The surface this binder covers on its target, a PqqD family protein from unclassified Brachybacterium, comprises a set of strands, nearby loops and an adjoining helical patch.

Target sequence: MRYRLKDLVHDEHEDGTMWVGALPHGPIVQVTGAGLLVMDAMLAAEGEPRDAAEITAFLRTMYEDLPVEAEGMIAEFLRELEQLGVVEQEH

Starting binder, an 87-residue miniprotein: MSLLERIKKKAKEIKENIEFVGEIKFSKDGFEFDRLVAEIKGGDEESAEVFHILFSIEYDDEFSEEEKKELEEIKEELKKEFEKKAQ

Folding the sequences together gives this model.
Amino acid sequence: MRYRLKDLVHDEHEDGTMWVGALPHGPIVQVTGAGLLVMDAMLAAEGEPRDAAEITAFLRTMYEDLPVEAEGMIAEFLRELEQLGVVEQEH
Amino acid sequence: MSLLERIKKKAKEIKENIEFVGEIKFSKDGFEFDRLVAEIKGGDEESAEVFHILFSIEYDDEFSEEEKKELEEIKEELKKEFEKKAQ
Repeated sequence: MRYRLKDLVHDEHEDGTMWVGALPHGPIVQVTGAGLLVMDAMLAAEGEPRDAAEITAFLRTMYEDLPVEAEGMIAEFLRELEQLGVVEQEH
Repeated sequence: MSLLERIKKKAKEIKENIEFVGEIKFSKDGFEFDRLVAEIKGGDEESAEVFHILFSIEYDDEFSEEEKKELEEIKEELKKEFEKKAQ
């Protein structure tokens, strides 16, 4: 399943966090940890759709220590972001 | 009303109407997904605009250094309220 980041208000990484507003009708989401890495990967894609495998591959070019389970965890995180209105499915 | 005063007023409304809706955590071997989710009751386009201004203030040339300091304090107050309600 490929997703792209919606054109939402987002903020800088203060204290290792990113703030995303799915306003006016959705939530405010604070993203930390590995979720921040996923958000950075999607921002680097500049609106191009990505699936979990593509995001994981991108992150492996930047980080040596991603767990074997990273792709599955990223896939689940993307599904949750879509439910929150932060990303949208590409059809 | 000045732009700063409009922002202060709207920020107070956001702070008063913010509601924590959930936290999701996944972790393994330091690979951790944490997020806090809040909702603003009665959110509107001005709420979105104020959120954008507050969370991108470094890049805004419309405000003096004194005004940026005030906006930064407002931003920090919102973050604290969100984190307080998440507990």

The binder's second strand forms backbone hydrogen bonds with the target at Ile28, Gln30, Thr32 and Ala34, while its second and third helices cover the region around the target's Val9 and Trp19. All structures here are computed, and every verdict on binding is a prediction from a modelled interface, not a measurement. Each mutant is built from the running best and compared with it.

Ser27Gly with Asp34Asn is predicted to boost binding. Binder position 27 still only grazes the target's Met73, and position 34 keeps its hydrogen bonds to the target's Thr32. Elsewhere, the binder's Phe26 gains contact with the target's Phe77, while its Lys28 stops nestling against the target's Glu69. Neither mutation can be credited alone, and both are carried forward.

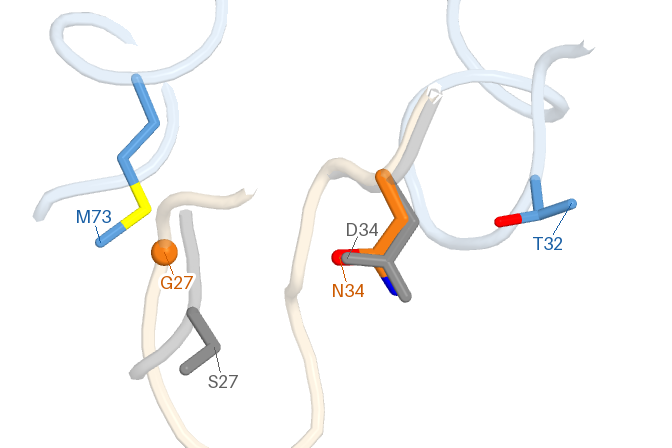
Ser27Gly and Asp34Asn beside the target's Met73 and Thr32, with old side chains gray, new ones orange and target residues blue. The close-ups each come from a single predicted structure, whose polar contacts are dashed; the text counts only contacts that most of the models share.

His52Pro is predicted to diminish binding. The histidine, in the second helix, touches the target's Val9, but the mutant cannot be placed reliably. Proline lacks a backbone amide hydrogen and may distort the helix.

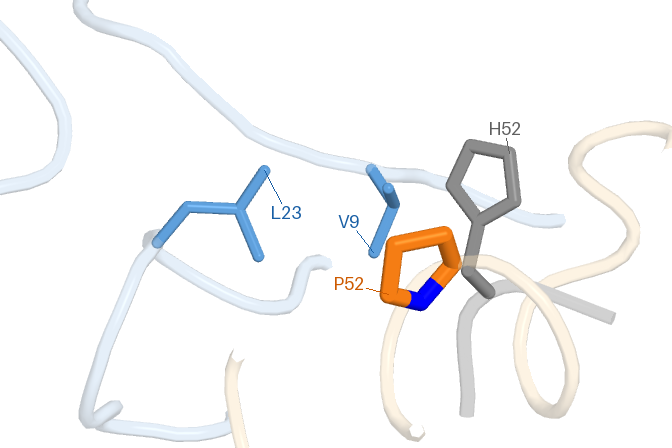
His52Pro with the target's Val9 and Leu23.

Predicted binding also falls with Lys79His, in the third helix. Lysine forms salt bridges with the target's Asp11 and Asp15 and rests against its Trp19. Histidine keeps the Trp19 contact and adds a hydrogen bond there, but loses both bridges, suggesting that a long, positive side chain suits this acidic spot.

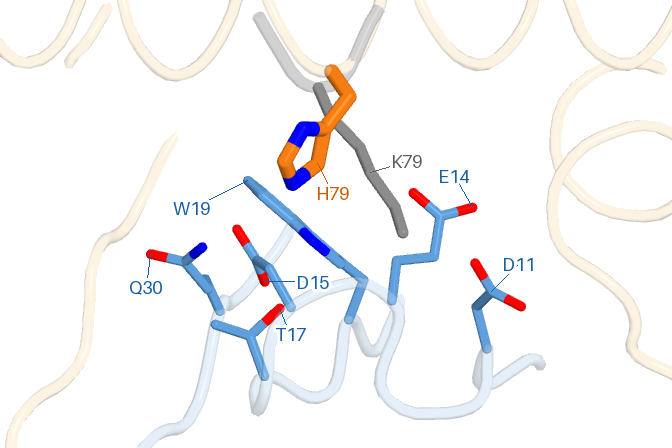
Lys79His near the target's Asp11, Asp15 and Trp19.

Together, Leu36Val and Phe51Glu are predicted to diminish binding, and the mutant's placement is uncertain. Leu36 pairs with the target's Gln30, while Phe51 lies among the target's Val9, Val20, Gly21, Leu23 and Ile28. Burying a charge in that nonpolar patch is a plausible cost, though the valine may contribute.

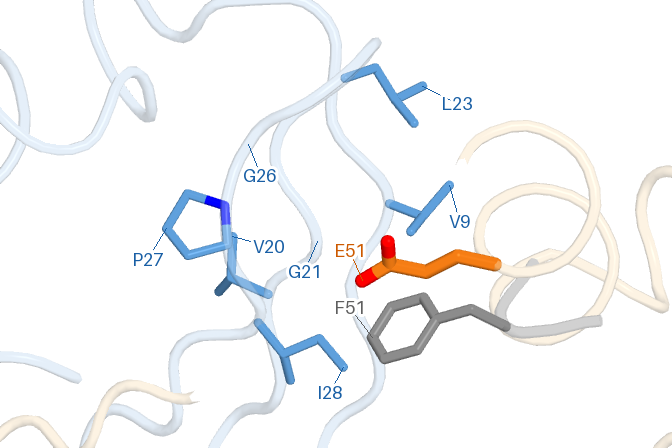
Phe51Glu among the target's Val9, Val20, Gly21, Leu23 and Ile28.

Glu32Lys plus Phe55Tyr is predicted to diminish binding sharply, leaving no dependable model of the complex. Glu32 bonds through its backbone to the target's Ala34, and Phe55 touches the target's Asp11 and Trp19. The charge reversal, the added hydroxyl or both could be responsible.

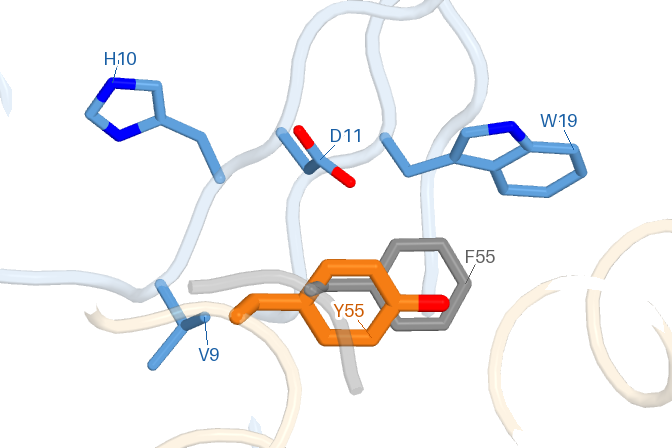
Phe55Tyr near the target's Val9, Asp11 and Trp19.

Ser47Ala leaves predicted binding about the same. Both residues merely brush the target's Leu23 from the second helix, so the hydroxyl seems to matter little. The running best keeps serine.

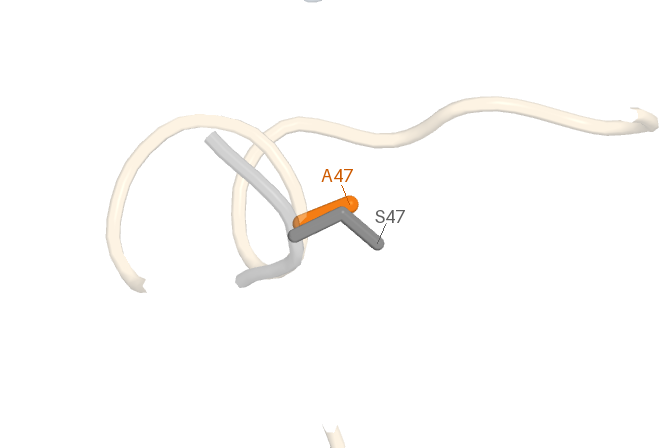
Ser47Ala, with no target residue close enough to be drawn.

Lys79Asn is predicted to diminish binding. The mutant's position on the target is unresolved, but a short, neutral amide cannot replace lysine's salt bridges to the target's Asp11 and Asp15. As with histidine, lost charge and reach are likely causes.

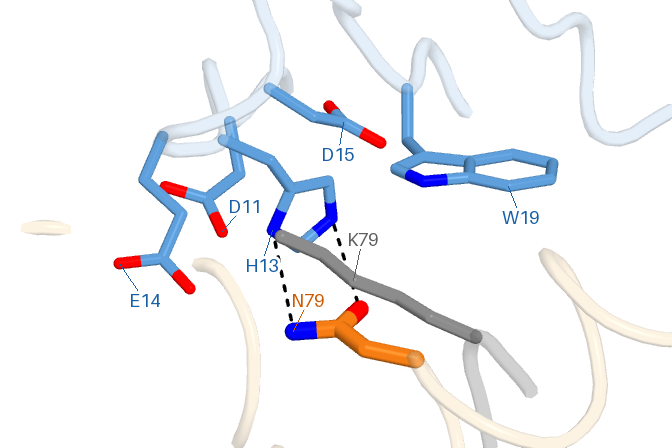
Lys79Asn near the target's Asp11, Asp15 and Trp19.

A large drop in predicted binding follows Phe33Trp with Phe55Tyr, again without a trustworthy placement. Phe33 fills a pocket formed by the target's Ala34, Gly35, Val38, Met73, Ile74 and Phe77, where tryptophan may be too bulky. However, Phe55Tyr, beside the target's Trp19, has now appeared in two severely weakened models and could explain both.

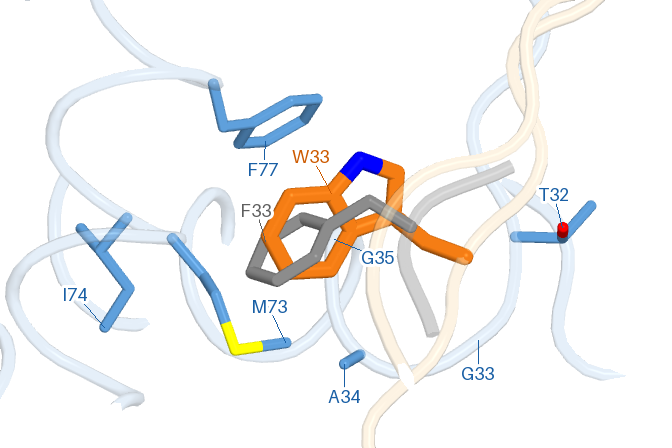
Phe33Trp among the target's Ala34, Gly35, Met73, Ile74 and Phe77.

Asn34Tyr with Val37Leu makes little difference to predicted binding. Tyrosine keeps the backbone pairing with the target's Thr32 but loses the other hydrogen bond to it. Leucine still meets the target's Leu84 and trades its Pro27 for its Val29, apparently one nonpolar contact for another. Neither mutation is kept.

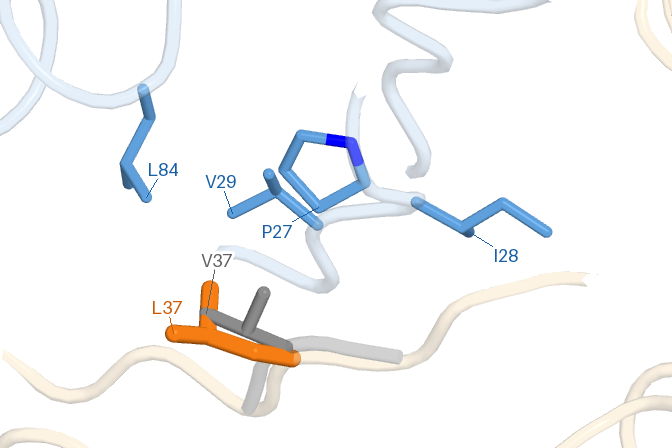
Val37Leu beside the target's Pro27, Val29 and Leu84.

With Phe26Val, predicted binding is essentially unchanged. The ring, on the first strand, touches the target's Met73, Glu76 and Phe77, whereas valine reaches only Glu76. Those extra contacts seem dispensable, though the running best retains phenylalanine.

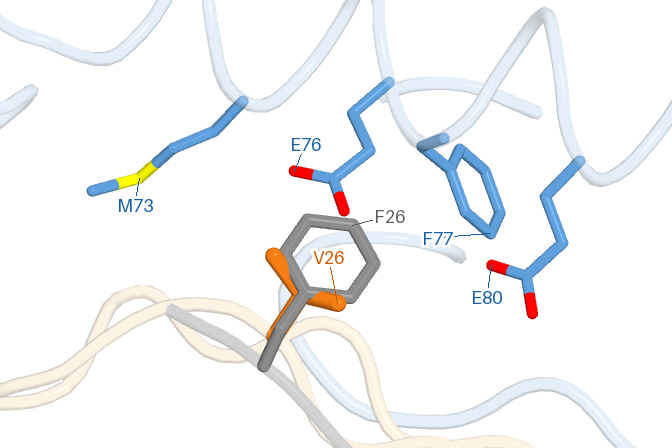
Phe26Val beside the target's Met73, Glu76 and Phe77.

Ala38Trp is predicted to boost binding greatly. Alanine offers only a backbone hydrogen bond to the target's Ile28. Tryptophan preserves that bond and lays its broad ring against the target's Trp19, Ile28 and Gln30, probably filling space that a methyl group leaves empty. The binder's Phe26 also gains contact with the target's Glu80. This mutant becomes the running best.

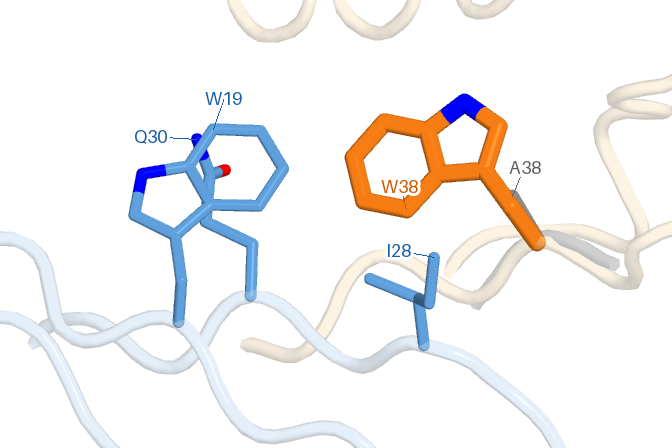
Ala38Trp with the target's Trp19, Ile28 and Gln30.

Phe51Tyr, in the second helix, is predicted to diminish binding. The ring still meets the target's Val9, Gly21, Leu23 and Ile28 but loses its Val20. This nonpolar patch seems to accommodate a hydroxyl poorly, consistent with the earlier glutamate mutant.

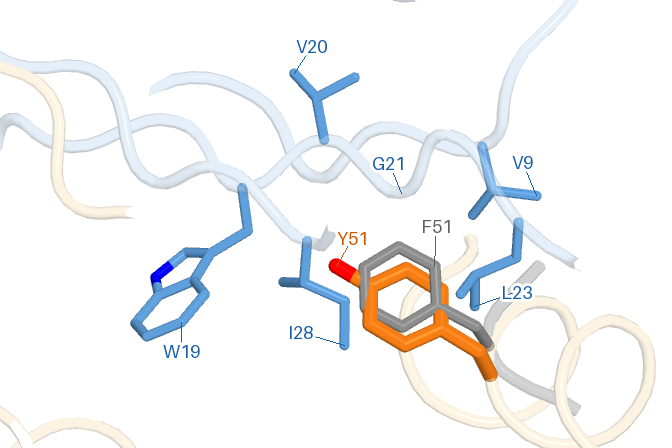
Phe51Tyr among the target's Val9, Val20, Gly21, Leu23 and Ile28.

Phe26Asp has no appreciable effect on predicted binding and is not kept. Contacts with the target's Met73, Glu76, Phe77 and Glu80 give way to a like charge near Glu80, and the binder's Phe33 loses the target's Val38. The contacts alone do not explain such tolerance, but it agrees with the valine result.

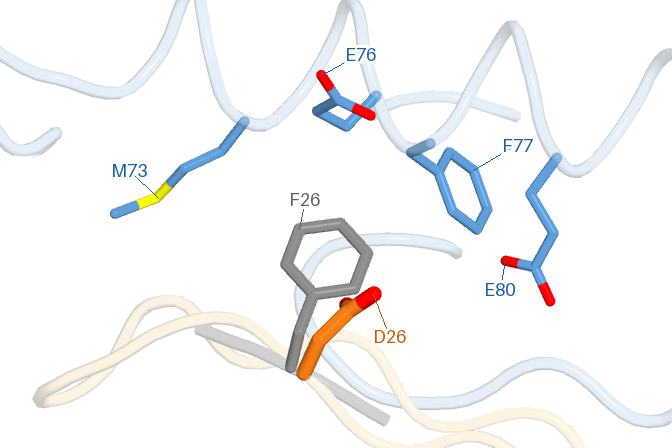
Phe26Asp beside the target's Met73, Glu76, Phe77 and Glu80.

Combining Phe51Tyr with His52Glu is predicted to diminish binding. Tyrosine again loses the target's Val20, while glutamate keeps histidine's contact with the target's Val9. Since Phe51Tyr is unfavorable by itself, the glutamate need not be at fault, but it provides no rescue.

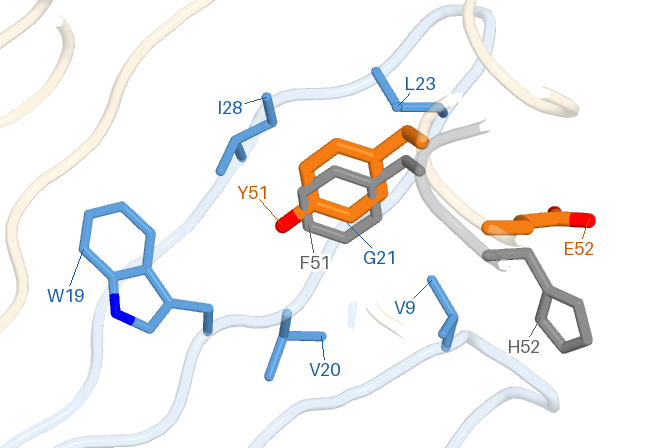
Phe51Tyr and His52Glu near the target's Val9, Val20, Leu23 and Ile28.

Phe31Tyr with Ser47Asn is predicted to diminish binding severely. From its loop, Phe31 touches the target's Ala34, Leu66, Pro67, Ala70 and Met73, but tyrosine retains only Leu66 and Pro67. The binder's Phe33 also loses the target's Val38. Position 47 still just skims the target's Leu23, so a hydroxyl displacing the ring is the likelier cause, although the mutations are not separated.

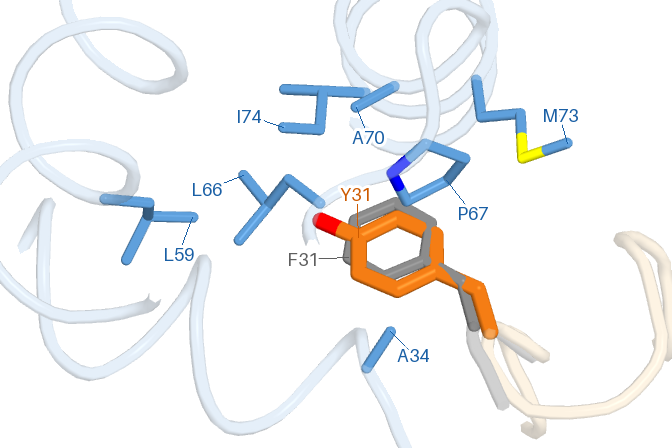
Phe31Tyr near the target's Ala34, Leu66, Pro67, Ala70 and Met73.

Predicted binding falls steeply with Phe33Val, on the second strand. Valine still touches the target's Ala34, Gly35 and Phe77 but no longer reaches its Val38, Met73 or Ile74. Being nonpolar is apparently not enough, and the side chain must also match the pocket's size.

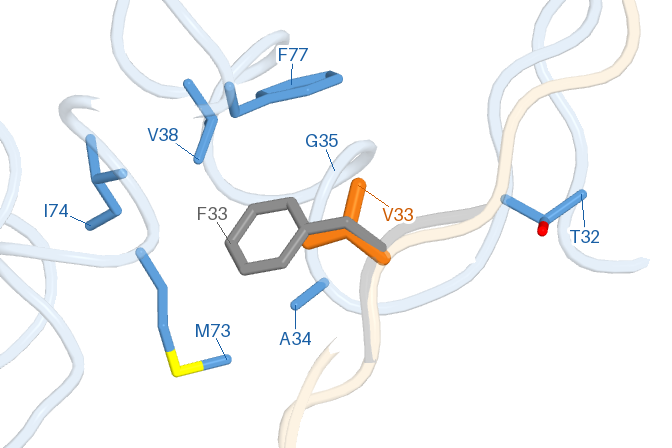
Phe33Val among the target's Ala34, Gly35, Val38, Met73, Ile74 and Phe77.

Arg35Ile is predicted to boost binding. Arginine lies against the target's Val29 and Phe77 and forms a salt bridge with its Glu80. Isoleucine gives up the bridge, keeps both nonpolar contacts and adds the target's Leu84. Meanwhile, the binder's Ile24 replaces Phe26 against Glu80. A branched, strand-favoring hydrocarbon seems to suit this greasy site better than a charge, and the mutation is kept.

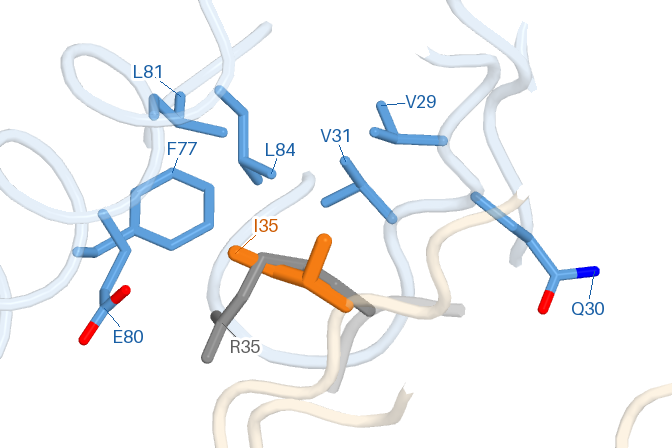
Arg35Ile among the target's Val29, Phe77, Glu80 and Leu84.

The best design overall carries Ser27Gly, Asp34Asn, Arg35Ile and Ala38Trp. Its interface is modelled with confidence, and it is predicted to bind far better than the starting design.

Final sequence: MSLLERIKKKAKEIKENIEFVGEIKFGKDGFEFNILVWEIKGGDEESAEVFHILFSIEYDDEFSEEEKKELEEIKEELKKEFEKKAQ

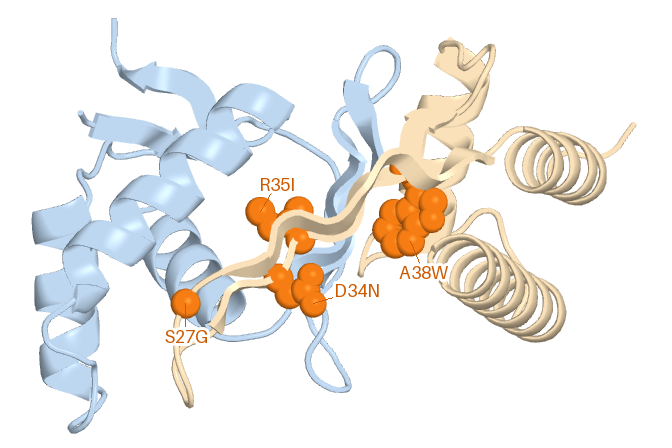
The final complex, with the target pale blue, the binder pale orange and side chains that differ from the start shown as orange spheres.

For this target, the predictions favor a binder strand that pairs with the target's backbone and carries well-fitted nonpolar side chains. That means phenylalanine at binder position 33 for the helical pocket, isoleucine at 35 against the target's Val29, Phe77 and Leu84, and tryptophan at 38 against its Trp19 and Ile28. On either side, they favor phenylalanine at binder position 51 and probably at 31. Lysine is preferred at 79, near the target's acidic residues, although its salt bridges are absent from the final model. Binder position 26 appears permissive, and 47 accepts alanine.

The predictions argue against shrinking the binder's Phe33, making Phe51 more polar, putting proline at 52, or replacing Lys79 with a shorter, neutral residue. Tyrosine at binder positions 31 and 55 and tryptophan at 33 also warrant caution, though each appears only alongside another mutation.